# Antibody Fv substitutions against an XRE family transcriptional regulator

The target is an XRE family transcriptional regulator from Hyphomicrobiales: MTDLPSEDEVAGRAEYDWRPFGKLLRARLNDDGRGYRALAHVIGVTWTDLSRVTCGQAVAAHKVIAICDWMGISFRAFYIPPMNSDCCSESRVKRSAQISGGRR

The starting Fv, numbered sequentially along each chain: VH: QVQLQESGPGLVKPSETLSLTCTVSGGSVSSAYSSWIRQPPGKGLEWIGYINRDGRTNYNPSLKSRVTISVDTAKNQFSLNLNSVTAADTAVYYCARQNYLPYGSYDVLDAIDVWGQGTPVTVSS VL: DIVMTQSPLSLPVTPGEPASMSCRSSQSMDDDDDFSVVDWYLQKPGQSPQLLIYLDDFRASGVSDRFSGSGSGTNFTLKISRVEAEDVGVYYCMQRGRGTRTFGPGTKVDIK

In silico complex, binder last:
Amino acid sequence: MTDLPSEDEVAGRAEYDWRPFGKLLRARLNDDGRGYRALAHVIGVTWTDLSRVTCGQAVAAHKVIAICDWMGISFRAFYIPPMNSDCCSESRVKRSAQISGGRR
Amino acid sequence: QVQLQESGPGLVKPSETLSLTCTVSGGSVSSAYSSWIRQPPGKGLEWIGYINRDGRTNYNPSLKSRVTISVDTAKNQFSLNLNSVTAADTAVYYCARQNYLPYGSYDVLDAIDVWGQGTPVTVSS
Amino acid sequence: DIVMTQSPLSLPVTPGEPASMSCRSSQSMDDDDDFSVVDWYLQKPGQSPQLLIYLDDFRASGVSDRFSGSGSGTNFTLKISRVEAEDVGVYYCMQRGRGTRTFGPGTKVDIK
């Protein structure tokens, strides 16, 4: 009787890669140059939302979508899919390769 | 493989306009930021400006009054015009490209990662 | 105008030992939403610059894991864990500022 995965087999949960998302957003806000308060209005979020994201913190899904639409990227760009018991190693390897290419 | 090649005259007289062209191969000029950077002899790198995918330009404030960067999508090229040159504009001129691709592939780099070989330009009477 | 400084301007190194260099932006810290973003480039003798580190601390594809970037705000550091002879050249930081890009003056790394 093993309907539940063991602790060692629990796949990673779906995550969003907030740190690189925030760094890219900061670069794009800087490229524009109008400042966070003006750009928050253009994007359709609050200044606090931009401040949180650029510091690597989470915001609600609709704010992620609005920010990604403004940047011209898919909101799935920083999505980390969950790993399940039969697919964990493949998903983990892909994330590890991308992380090692651009993160510490 | 995206490649960049600068072209233009190597010698320009003072007060005239320096005109350079960068030819893009292996990719579209329309999919990236297109940048010019220069390096005076024995000195460091100086950013001149870029034109983004939407045609919006940003220039080094110290050069802004004399600089124009433009794109010719039909020829897959972008260009630099620098007006009213002086000996201080003598440098190696690089074109460079910053990919602006969706990050969704996880393989895409968002930085200036492709540079031309550089073309030396001398401003002399 | 943003001014970038780099320290040291000249860095003699011994193969096999660590090396470190820094980059600082004059960008005002009074604007709490106006933080620097820095990329690092190496220009080997006789070559065009090549990207090493982008978005402060992400290593470019194909760059050795001996290189690492760190920092935030206005202060940034590039480290080489073990210097090799092929690391000789000038290391430039470049800030992505408000609508502009600004290179530092470079740190020249030579074998000693």

All structures and binding effects below were computed, and none was measured.

## Light-chain F58→D

In the starting design, the first reference, light-chain F58 in CDR-L2 rested against target P20 and G102. The aspartate variant was predicted to bind more weakly. The pose shifted, and D58 formed a salt bridge with target K23 while light-chain D56 lost its own. Despite new heavy-chain contacts, trading an aromatic surface for a competing charge probably cost too much.

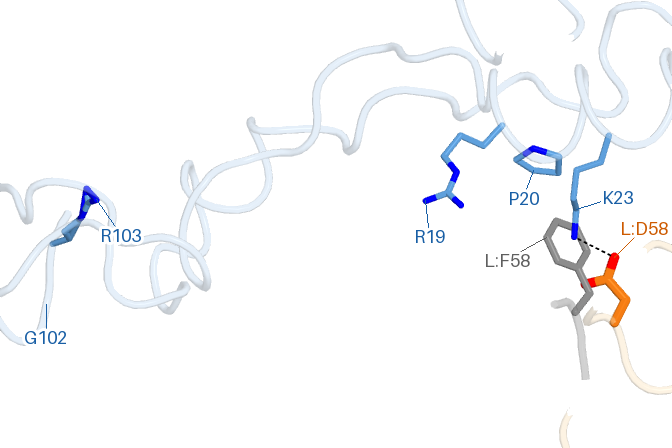
Light-chain F58→D near target R19, P20 and K23, with the old side chain gray, the new one orange and the target blue. Only one of the repeated predictions is pictured each time, with dashes for its possible hydrogen bonds; some don't hold up in repeat predictions, and the text doesn't count them.

## Light-chain D33→A

Light-chain D33 in CDR-L1 lay against target Y36 and hydrogen-bonded to its backbone. Alanine left predicted binding about the same. In a shifted pose it only grazed target N30 and Y36, and heavy-chain Y50 lost its hydrogen bond to the target D31 backbone. Neither hydrogen bond appeared essential.

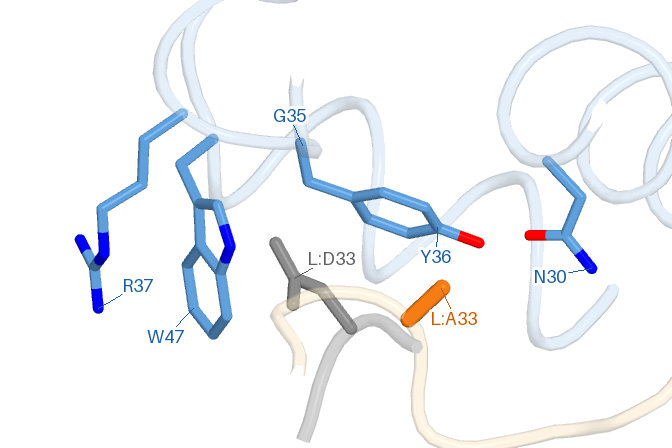
Light-chain D33→A near target N30, Y36 and R37.

## Light-chain D33→V

Valine, branched and nonpolar, next replaced the same aspartate beside target Y36. Predicted binding was again essentially unchanged. The pose moved and V33 made no lasting target contact, further suggesting that this side chain contributed little.

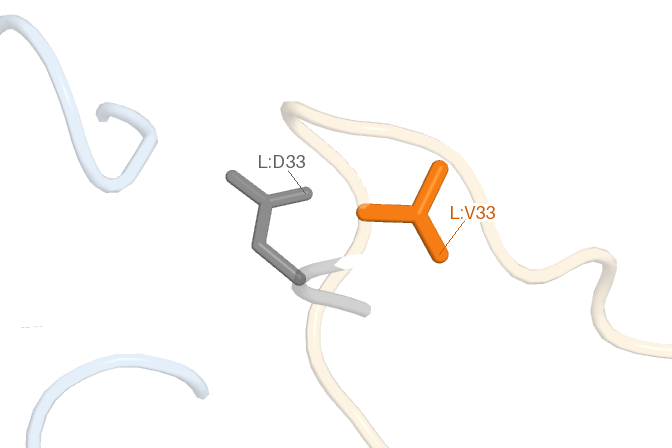
Light-chain D33→V, with the old binder overlaid on the new pose.

## Heavy-chain G104→L

Heavy-chain G104 in CDR-H3 only brushed target A77. With leucine there, the Fv was predicted to bind more weakly. The pose shifted and L104 found no steady partner, but the contacts did not explain the loss.

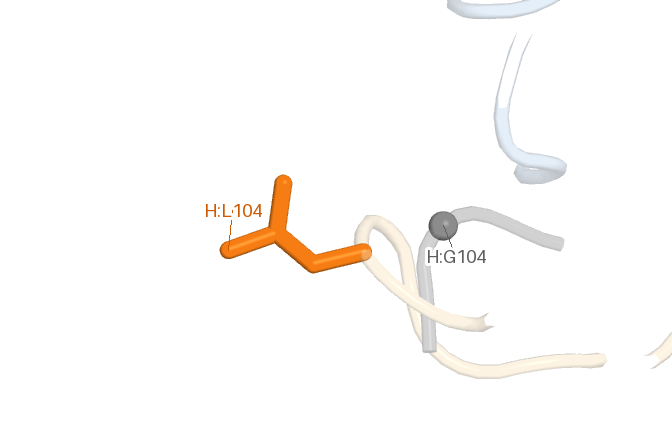
Heavy-chain G104→L, with the old binder overlaid on the new pose.

## Light-chain R101→I

Light-chain R101 in CDR-L3 formed a salt bridge with target D31. The isoleucine variant was predicted to bind far more weakly, and it could not be placed reliably on the target. Isoleucine cannot pair with a carboxylate, so the likely cause was the loss of an anchoring charge pair.

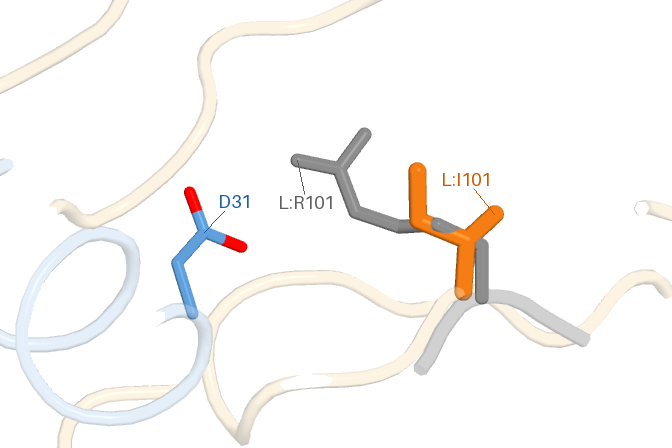
Light-chain R101→I beside target D31, overlaid on the reference pose.

## Light-chain D32→E and D34→F

Neither of these CDR-L1 aspartates had a steady target contact. The double variant was predicted to bind more tightly and became the reference. F34 settled against target N30 and G33, while E32 remained unengaged. Heavy-chain Y103 gained contact with target S74, and heavy-chain Y50 lost its bond to target D31. A ring covering the end of a target helix was a plausible source of the gain, although neither substitution was tested alone.

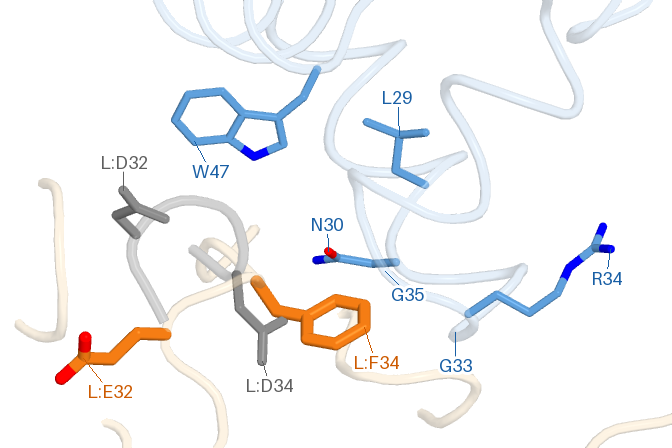
Light-chain D32→E and D34→F near target N30, G33 and R34.

## Light-chain R96→D

Light-chain R96 in CDR-L3 leaned on target A27 and hydrogen-bonded through its backbone to target N30. After the charge reversal, the Fv was predicted to bind far more weakly, with no dependable binding geometry. Aspartate could in principle keep a backbone bond, so the trouble more likely lay in its short reach or its negative charge near target D31.

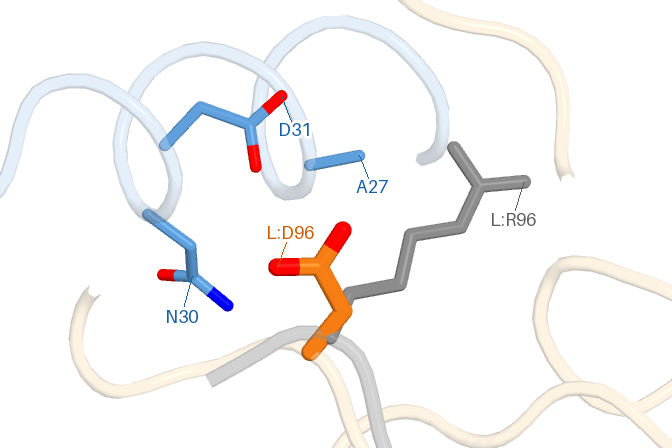
Light-chain R96→D near target A27, N30 and D31, overlaid on the reference pose.

## Light-chain R59→N and R101→S

Light-chain R59 in CDR-L2 skimmed target G101, G102 and R103, while light-chain R101 paired with target D31. This variant was predicted to bind far more weakly, and its placement was uncertain. Losing the salt bridge could have been enough, given the isoleucine result, but a contribution from N59 could not be excluded.

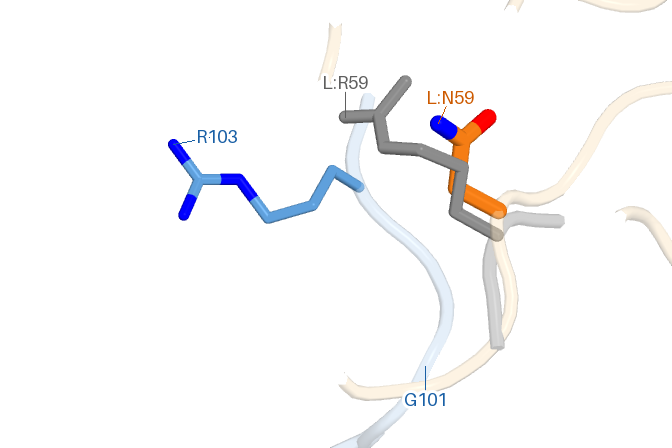
Light-chain R59→N near target G101 and R103, overlaid on the reference pose.

## Heavy-chain V108→L and light-chain R59→I

Heavy-chain V108 in CDR-H3 had marginal contact with target S100, as light-chain R59 did with the target's C-terminal tail. Together the substitutions made no clear difference to predicted binding. Neither new side chain held a contact, and light-chain D56 lost its salt bridge to target R26. Light-chain R59 thus seemed dispensable, pointing further to R101→S as the earlier problem.

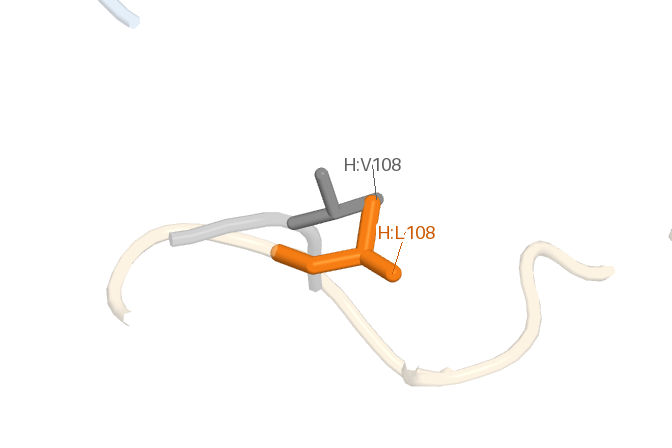
Heavy-chain V108→L, with the old binder overlaid on the new pose.

## Heavy-chain G104→W

In the current reference, heavy-chain G104 lightly brushed target S74. The tryptophan variant was predicted to bind about as tightly. Its ring made no persistent target contact. Since such a large residue was tolerated, bulk alone was unlikely to explain the leucine result, although the reference had changed in between.

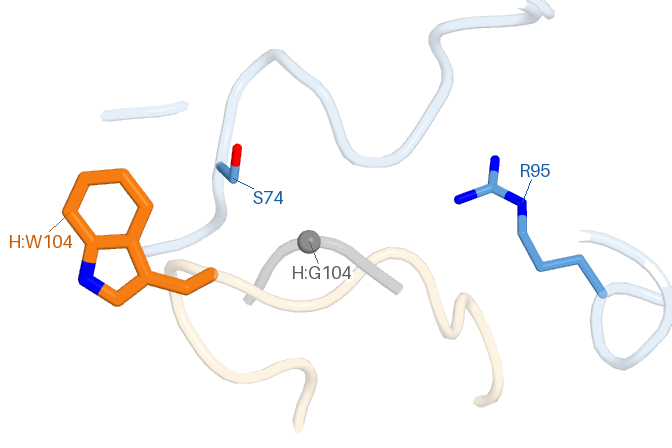
Heavy-chain G104→W near target S74 and R95.

## Light-chain L55→I

Light-chain L55 in CDR-L2 sat against target K23. With its isomer isoleucine, the Fv was predicted to bind more weakly. I55 reached target K23, L24 and A27, and heavy-chain Y50 and Q98 gained hydrogen bonds to target D31. However, light-chain D56 lost its salt bridge to target K23, as it had with F58→D, and heavy-chain R56 approached the like-charged target R34. These electrostatic costs may have outweighed the added contacts.

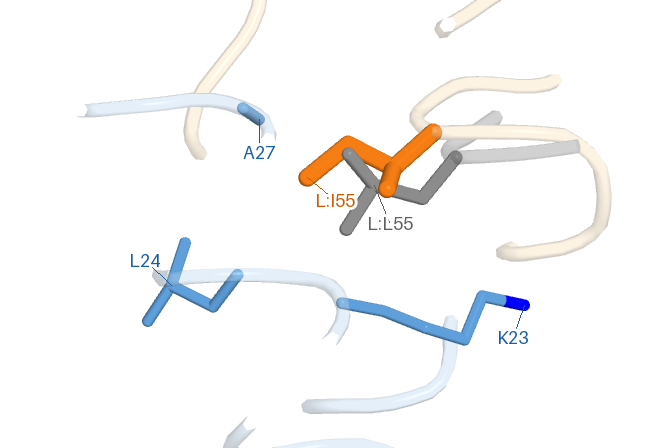
Light-chain L55→I near target K23, L24 and A27.

## Light-chain V37→I

Light-chain V37 in CDR-L1 nestled against target R26 and A27. The isoleucine variant was predicted to bind more tightly and was carried forward as the reference. I37 kept the same partners, and its extra carbon probably filled the space against this helix better. Heavy-chain Y100 reached target I73, light-chain F58 reached target I99, and the light-chain L55 backbone hydrogen-bonded to target K23. Light-chain R96 lost its backbone bond to target N30.

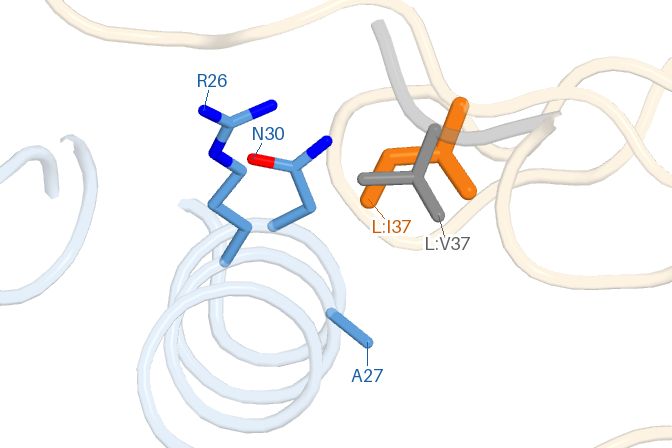
Light-chain V37→I near target R26, A27 and N30.

## Light-chain L55→P and R101→L

Light-chain L55 now met target K23 through both packing and a backbone hydrogen bond, and light-chain R101 still paired with target D31. The combination was predicted to bind far more weakly, and no trustworthy pose emerged. Proline might have distorted CDR-L2, but every variant lacking light-chain R101 had fared similarly, so its share was unknown.

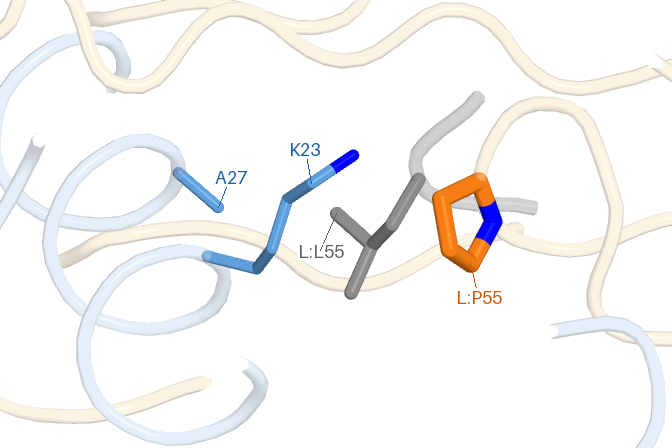
Light-chain L55→P near target K23 and A27, overlaid on the reference pose.

## Heavy-chain G104→R

By this point heavy-chain G104 had no steady target contact. The arginine variant was predicted to bind more tightly and was kept. In a shifted pose, R104 only grazed target A77, Y79, I80 and P81. Heavy-chain Y103 gained a hydrogen bond to target D17, and heavy-chain R56 gained one to the target D32 backbone.

In exchange, heavy-chain Y100 lost its packing with target R28 and I73, heavy-chain D110 left target L24, and heavy-chain R53 neared the like-charged target R28. The benefit may have come from the repositioning, with arginine suiting an exposed site better than leucine or tryptophan, though each was tested in a different reference.

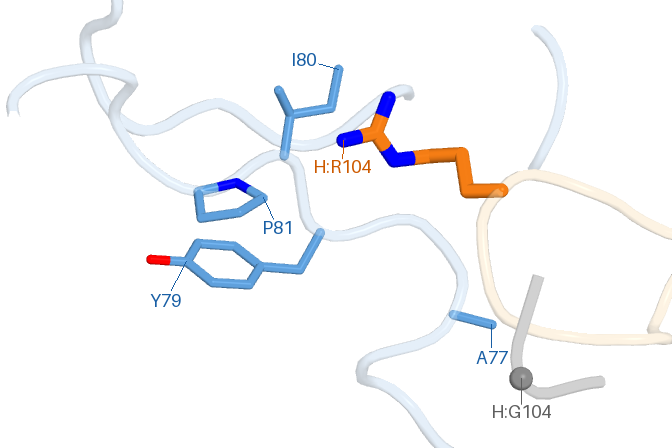
Heavy-chain G104→R near target A77, Y79, I80 and P81, with the old binder overlaid on the new pose.

## The final design

The best design combined light-chain D32→E, D34→F and V37→I with heavy-chain G104→R. It had a confidently modelled interface and was predicted to bind far more tightly than the start.

Its sequence: VH: QVQLQESGPGLVKPSETLSLTCTVSGGSVSSAYSSWIRQPPGKGLEWIGYINRDGRTNYNPSLKSRVTISVDTAKNQFSLNLNSVTAADTAVYYCARQNYLPYRSYDVLDAIDVWGQGTPVTVSS VL: DIVMTQSPLSLPVTPGEPASMSCRSSQSMDDEDFFSIVDWYLQKPGQSPQLLIYLDDFRASGVSDRFSGSGSGTNFTLKISRVEAEDVGVYYCMQRGRGTRTFGPGTKVDIK

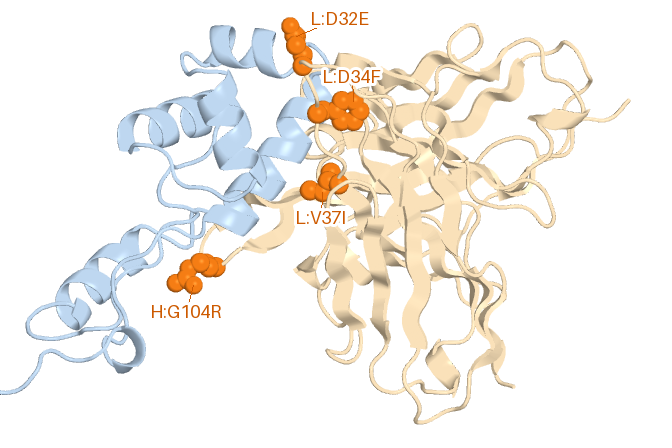
The final complex, with the target pale blue, the binder pale orange and the substituted side chains as orange spheres.

## What this target wants from a binder

The predictions favored charge matching along the target helix running from R19 to D32. Light-chain R101 paired with target D31, light-chain D56 with target K23 and R26, and light-chain D57 with target R19. Heavy-chain D110 paired with target R28. Of these, only R101 was substituted, always with a large predicted loss.

Around those pairs, the models favored close packing: light-chain F58 on target P20, leucine at light-chain 55, isoleucine at light-chain 37 against target R26, and light-chain F34, introduced with E32, on target N30. Light-chain F35, R96 and G99 made backbone hydrogen bonds to target N30. Aromatic and aliphatic heavy-chain residues Y103, Y106, V108 and L109 together covered the patch around target L24, A77 and F78. Arginine did best at heavy-chain 104, while light-chain 33 and probably 59 were permissive.

The predictions argued against removing light-chain R101, placing aspartate at light-chain 58 or 96, or disturbing the salt bridge between light-chain D56 and target K23. Adding hydrophobic bulk where it found no partner brought no predicted gain.